Side-chain changes in a minibinder against a DinB family protein

Our target is a DinB family protein from Bacteroidota: MTKTGTLLWLEQLFERDINRLIEEIGLYPDDGSLWKVLPGTTNTGGNLALHLAGNIHLFIGKLIGKADYTRDRESEFSMNGLTKEQVVEKVVAAKEAALAGLISMPETDLEELYPIEVFKKPMKSGYFLIHLNGHLNYHLGQINYHRRVVSAM

We start from this minibinder of 91 residues: RPLTDAERRRFEAIARNFLTTASRESGVDYSGDLARVFEVLRQGNVDLALGILERVFDEVYAQGPAKAAPAKPYLDEFEELFAEIYPGQPL

This is the structural model for those sequences.
Amino acid sequence: MTKTGTLLWLEQLFERDINRLIEEIGLYPDDGSLWKVLPGTTNTGGNLALHLAGNIHLFIGKLIGKADYTRDRESEFSMNGLTKEQVVEKVVAAKEAALAGLISMPETDLEELYPIEVFKKPMKSGYFLIHLNGHLNYHLGQINYHRRVVSAM
Amino acid sequence: RPLTDAERRRFEAIARNFLTTASRESGVDYSGDLARVFEVLRQGNVDLALGILERVFDEVYAQGPAKAAPAKPYLDEFEELFAEIYPGQPL
Repeated sequence: MTKTGTLLWLEQLFERDINRLIEEIGLYPDDGSLWKVLPGTTNTGGNLALHLAGNIHLFIGKLIGKADYTRDRESEFSMNGLTKEQVVEKVVAAKEAALAGLISMPETDLEELYPIEVFKKPMKSGYFLIHLNGHLNYHLGQINYHRRVVSAM
Repeated sequence: RPLTDAERRRFEAIARNFLTTASRESGVDYSGDLARVFEVLRQGNVDLALGILERVFDEVYAQGPAKAAPAKPYLDEFEELFAEIYPGQPL
């Protein structure tokens, strides 16, 4: 059975873009640079990477794929001092859980309501998955620029 | 983009209602968490502020779901305001 359509595209884009996140983390010049707070900003590249891992792990890995995961959003934004390897480990765990969830998902579920209401609004799972890919790329862009700035310092 | 003073005060009011309710229902004094939420909001860190509220919600929920229920509307209100000011960012 050859997968076609929107779910295949979501699988491919999430895999590509999470791999890009892993690559971006690896491009930081050292572990400490992940955690440098830039003027005019609140969140570091390290915090945004942890946030993306938690977001993807929860909303795709757990809520679609049934992974055993308990998210700690506070730690995503309060932690610092992790190594690049430790951050990548969290992103890889999220990647594996999320891709397993998307692979197991029947195509017809894209038209079903997402298991929980986000922002007190019912949304189709397909719509929300598109939102989540946009969210990944939004923060990936922020991480890319944070990395470029700290690399030039 | 930076929070305006008006936006920050809206978040603070919601967080106060949430943490006051959570304290009343749980018997745990969350005044330290309220002070911390105000400080991180002053820094513009709405993401961390939400994380603190979620942790407190989970702690109260662990005592019993009925104890957390009165605080849930304030957590929802905080999330809705976050999405209003920063579309696409919360979660």

Let's look at the site. The binder's third helix lies against target R73, E74, F77 and S78, with the target loop carrying T42 and N43 alongside. Its fourth helix meets target F119 and K120, and its C-terminal tail reaches a largely nonpolar surface that includes target F59, V118, F128 and Y138.

Every structure and every shift in binding here is computed, and none is measured. Each trial is compared with the best design so far, which we call the template.

Trial 1 is L91->G, and predicted affinity hardly moves. This leucine ends the binder's tail and rests against target F59, V118, F119 and F128. Glycine gives up that packing, and binder Q89 loses its hydrogen bond to target Y138. The backbone hydrogen bonds to target R71 and R73 survive, so the main chain may matter more here than the side chain. We keep the leucine.

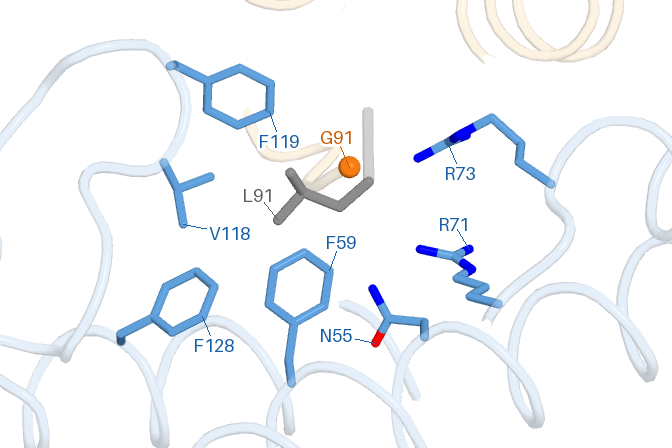
L91->G near target F59, R71, R73, V118, F119 and F128, with the old side chain in gray, the new one in orange and target residues in blue. Only one of the repeated predictions is pictured each time, with dashes for its possible hydrogen bonds; the text goes by what most predictions agree on, which may be fewer bonds.

In trial 2, I52->A, predicted affinity falls sharply. The isoleucine, on the third helix, leans on target E74, whereas the alanine variant cannot be placed reliably on the target. A methyl group is probably too small to fill that space, and the template stays.

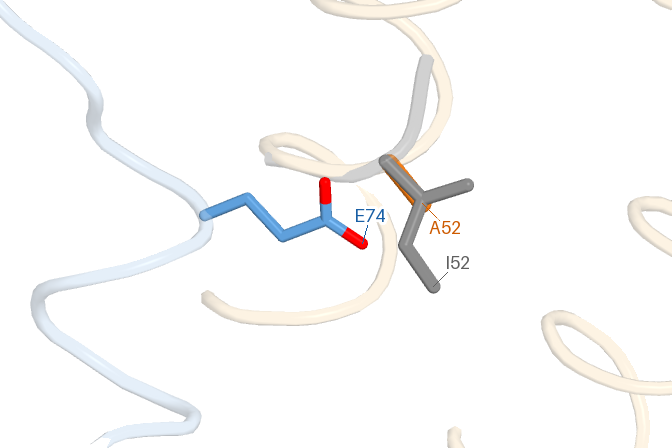
I52->A beside target E74.

Trial 3, L50->Y + G88->K + L91->H, is predicted to bind far more weakly. In the template, binder L50 touches target R73, G88 just grazes target H131 and H135, and L91 occupies the nonpolar patch. The changes add bulk, charge and polarity, but with no trustworthy model of the new complex we cannot say which does the harm. None is kept.

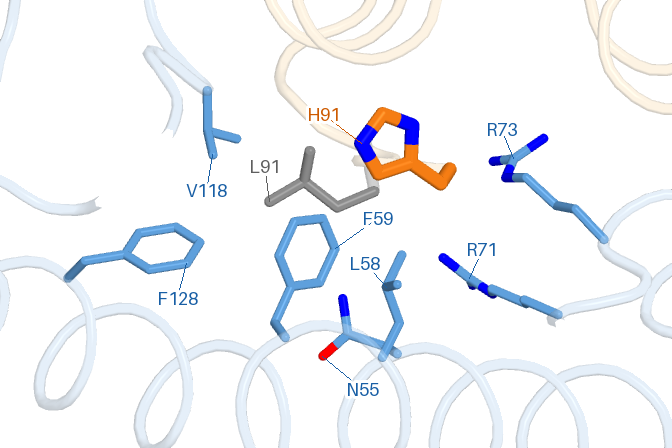
L91->H among target N55, F59, R71, R73, V118 and F128.

Trial 4 makes L48->R, which is predicted to destabilize the complex severely. Leucine on the third helix nestles against target E74, F77 and S78. You might expect arginine to pair with the glutamate, yet no dependable binding arrangement emerges. A long, charged side chain presumably fits poorly where leucine covers an aromatic ring, so leucine remains.

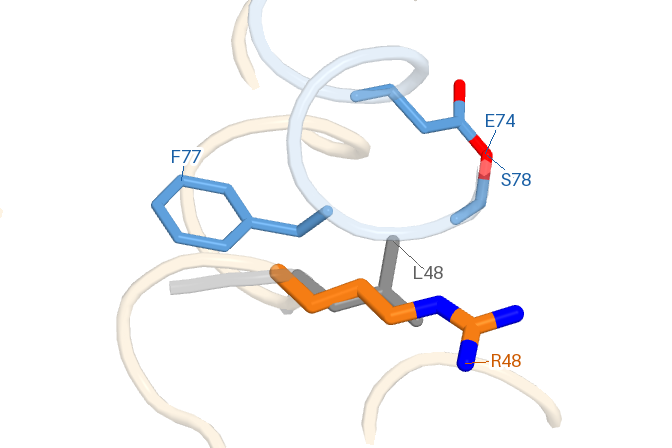
L48->R with target E74, F77 and S78.

With D76->V in trial 5, predicted affinity is essentially unchanged. Both side chains lie against target K120 from the fourth helix, which suggests that this contact does not depend on a negative charge. The template keeps aspartate.

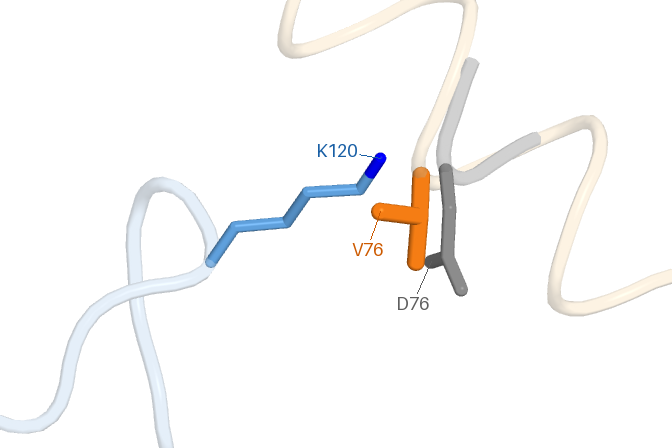
D76->V next to target K120.

Trial 6, N45->E, is predicted to impair binding greatly. The asparagine sits in the loop leading into the third helix and touches target T42. Glutamate is longer and charged, and either property could upset a close fit between loops, though the variant's placement is too uncertain to tell. We leave it behind.

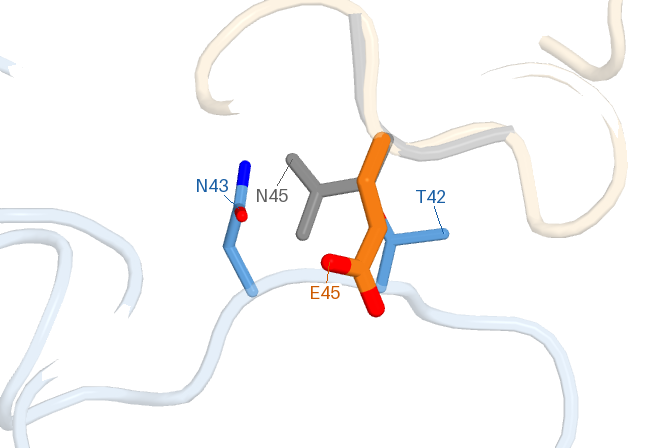
N45->E near target T42 and N43.

Next, trial 7 gives us G51->R, and predicted affinity is much lower. This glycine on the third helix only brushes target R73 and E74, and the arginine variant has no well-defined position on the target. The lack of a side chain may be what lets the helix come so close. Glycine stays.

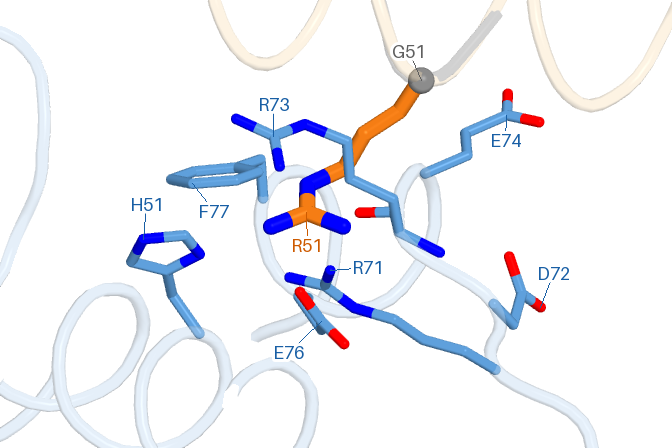
G51->R, overlaid on the template's pose, with target H51, R73, E74 and F77.

Trial 8 combines Q43->V + D47->P + L48->I, and predicted affinity falls steeply. Binder Q43 skims target T42, while D47 hydrogen-bonds to target N43, forms a salt bridge with R73 and shares F77 with binder L48. The new contacts cannot be assigned. Proline removes the polar group and isoleucine reshapes the packing surface, so there are several possible causes, and the whole set is dropped.

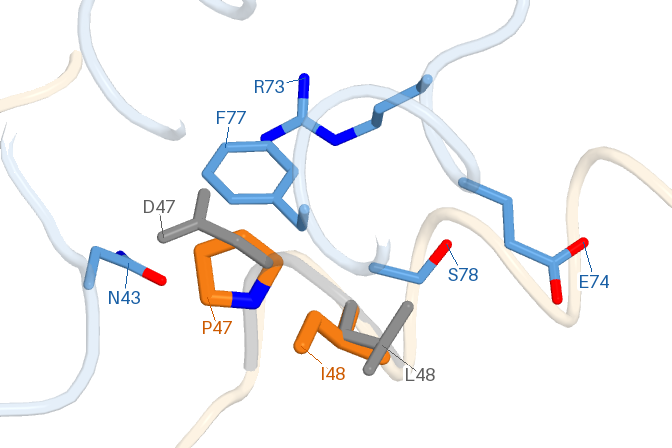
D47->P + L48->I, overlaid on the template's pose, with target N43, R73, E74, F77 and S78.

Trial 9 is G88->L, and this design is predicted to bind far more tightly. Where glycine in the tail scarcely reaches target H131 and H135, leucine lies against target Y138. Covering that aromatic ring with a nonpolar side chain plausibly outweighs the hydrogen bond that binder Q89 loses to the same tyrosine. Replacing glycine may also steady the tail. This becomes the template.

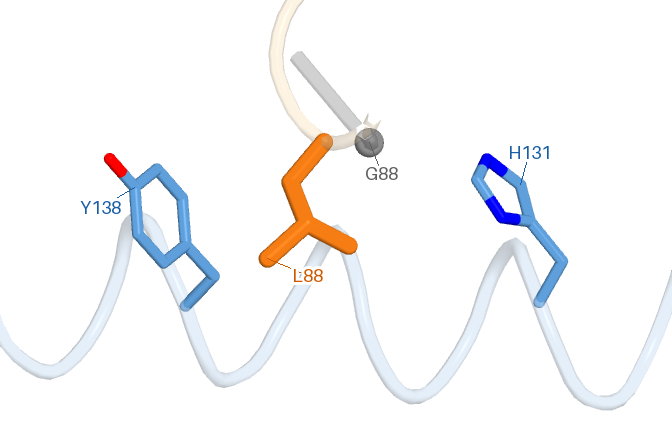
G88->L with target H131 and Y138.

In trial 10, D47->N, predicted affinity rises. In the current template, this aspartate early in the third helix hydrogen-bonds to target N43 and touches F77, without its earlier salt bridge to R73. Asparagine keeps the F77 contact and hydrogen-bonds to target R73 instead. A neutral amide may be cheaper to bury beside the ring than a carboxylate. We carry N47 forward.

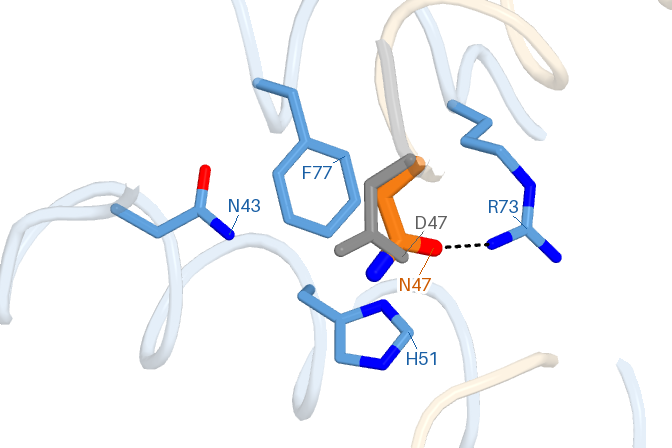
D47->N among target N43, H51, R73 and F77.

Trial 11, Q63->R, leaves predicted affinity about where it was. Farther along the third helix, neither side chain makes a lasting contact with the target, so the added charge has no evident partner. The template is unchanged.

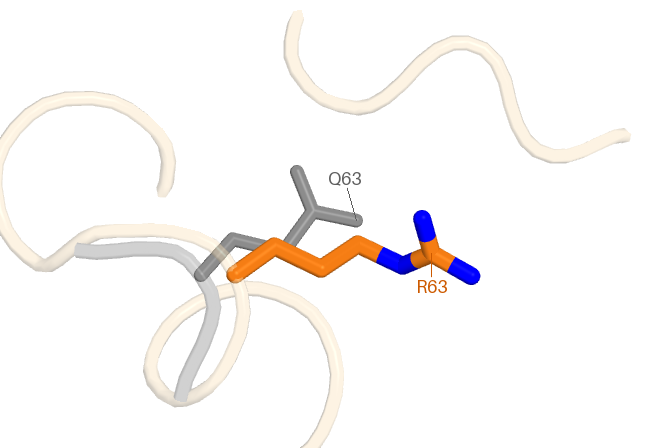
Q63->R, with no target residue near enough to draw.

Trial 12 applies L91->G to the present template, with no clear difference in predicted affinity. The packing against target F59, F119 and F128 goes, as does the backbone hydrogen bond to R73, but those to N55 and R71 hold. Elsewhere, binder Q43 gains a backbone hydrogen bond to target T42, and binder L48 slips off target S78. The terminal side chain again looks dispensable, although without a gain we retain it.

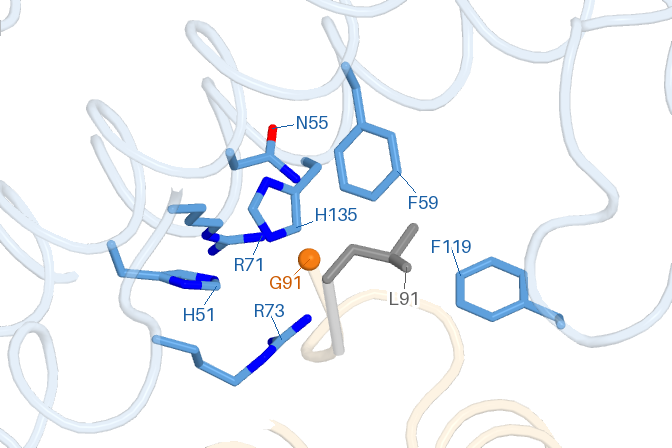
L91->G with target N55, F59, R71, R73 and F119.

For trial 13 the change is P90->F, and predicted affinity stays level. Proline in the tail touches target F119, and phenylalanine reaches V118 as well. Binder E79 gains a salt bridge with target K120, but binder L91 loses its contact with F119. These shifts may cancel, and the change is not adopted.

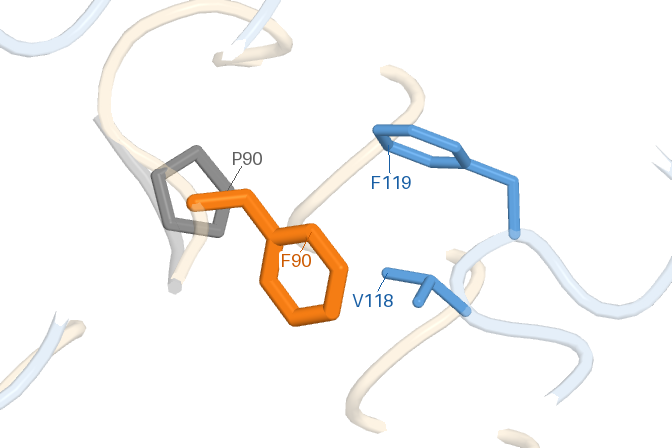
P90->F against target V118 and F119.

Trial 14, R1->G + Q89->E + P90->F, is predicted to improve binding. Binder position 1 has no persistent contact with the target in either form. Glutamate at 89 packs against target Y138 and hydrogen-bonds to it, as glutamine also does in this comparison, and phenylalanine at 90 takes over proline's contact with target F119. Binder Q43 gains a backbone hydrogen bond to target T42, while L91 loses one to target R73.

Such similar contacts do not explain the gain. P90->F alone makes little difference, so the other changes or their combination probably contribute, but we cannot single one out. All three enter the template.

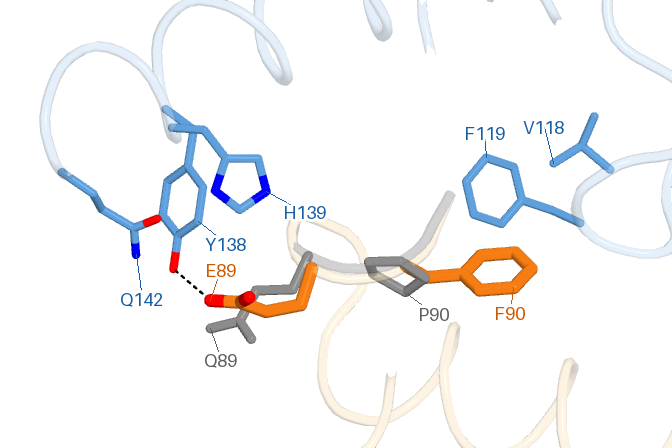
Q89->E + P90->F with target V118, F119, Y138, H139 and Q142.

Trial 15 brings G51->N + R55->A + F90->H, and predicted affinity is far lower. Asparagine adds bulk close to target R73 and E74. Alanine removes an arginine that both lies against target E74 and pairs with its charge, and histidine offers target F119 a more polar ring. Any of these could matter, and the variant does not dock convincingly, so the template stands.

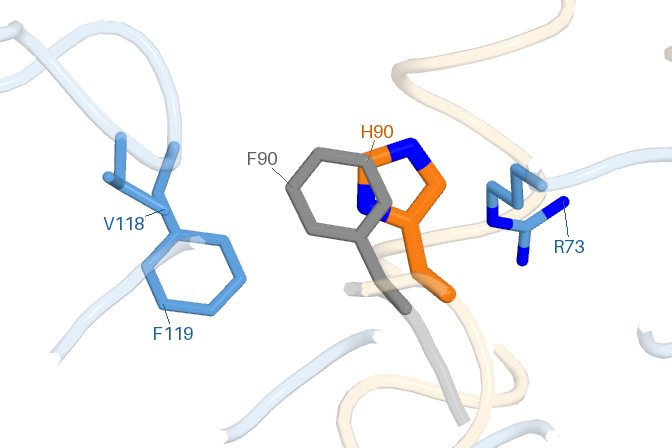
F90->H near target R73, V118 and F119.

In trial 16, L48->R + E54->S + R55->F is predicted to destabilize the complex greatly. All three sit on the third helix, where L48 covers target E74, F77 and S78, and E54 and R55 form salt bridges with target R73 and E74 respectively. Serine and phenylalanine cannot make those ion pairs, and the new complex is unresolved. Since L48->R alone has a similar effect in trial 4, we cannot tell what the bridges are worth. We discard the set.

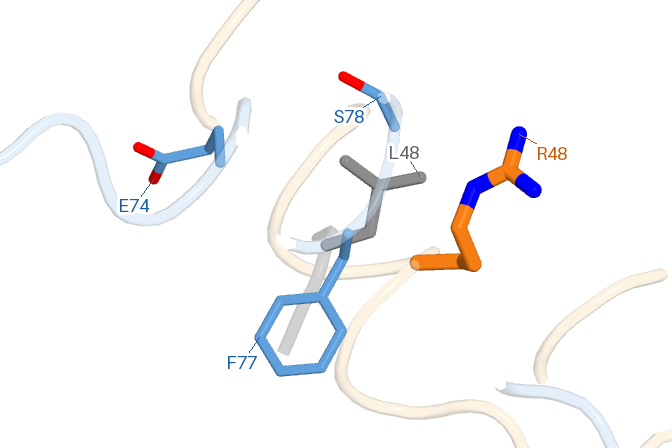
L48->R beside target E74, F77 and S78.

Trial 17 returns to L91->G, and predicted affinity is much the same. Contacts with target F59, V118 and F128 disappear, the backbone still hydrogen-bonds to target N55 and R71, and binder E89 picks up a hydrogen bond to target Q142. That fits a terminal residue held mainly through its backbone. The template keeps leucine.

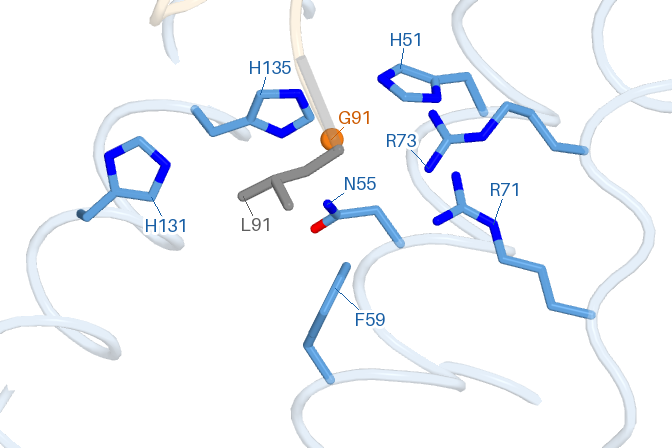
L91->G among target N55, F59, R71, R73, H131 and H135.

Trial 18, E77->A, has no appreciable effect on predicted affinity. This position on the fourth helix does not engage the target consistently with either side chain, so there seems little to lose or gain. Glutamate remains.

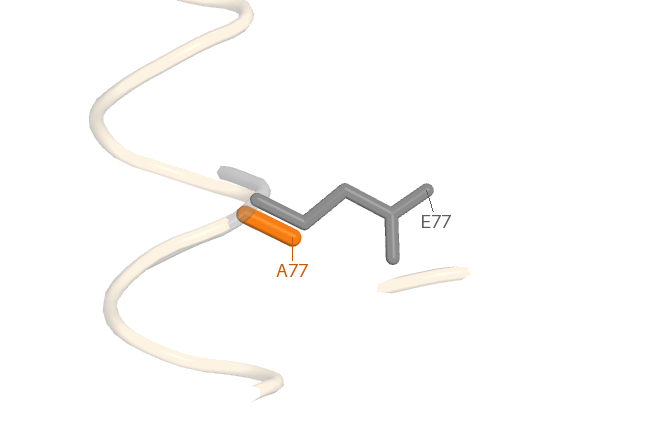
E77->A, with no target residue within drawing distance.

The best design is therefore the one from trial 14. It carries R1->G + D47->N + G88->L + Q89->E + P90->F and is predicted to bind far more tightly than the starting design, with a confidently modelled interface.

Here is its sequence: GPLTDAERRRFEAIARNFLTTASRESGVDYSGDLARVFEVLRQGNVNLALGILERVFDEVYAQGPAKAAPAKPYLDEFEELFAEIYPLEFL

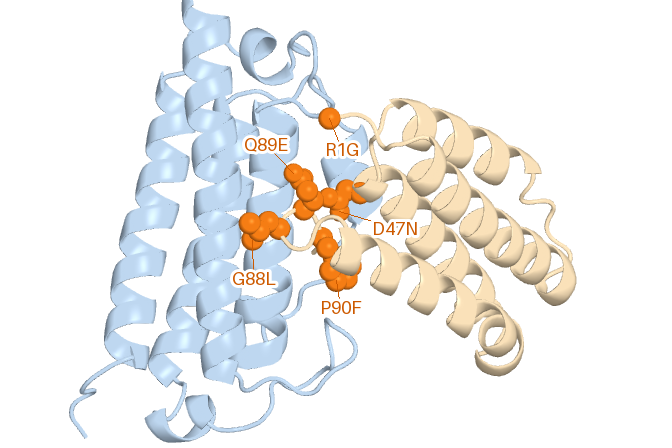
The whole final complex, with the target in pale blue, the binder in pale orange and side chains that differ from the start as orange spheres.

So what does this target want from a binder? The predictions favor a third helix fitted closely against target R73, E74 and F77, with leucine at binder position 48, glycine at 51 and isoleucine at 52. At 47 they prefer a neutral amide to aspartate. Binder E54 and R55 complement the charges of target R73 and E74, although neither is tested alone. The changes to avoid are arginine at 48 or 51, alanine at 52, and glutamate in place of the binder's N45.

In the tail, the predictions most clearly favor a nonpolar side chain, leucine, at 88 against target Y138. Binder E89 and F90 sit against target Y138 and F119, but their support comes only from a combined change. Position 91 appears to need its backbone hydrogen bonds, most consistently to target R71, more than its side chain, while the replacements tried at binder positions 63, 76 and 77 make little predicted difference.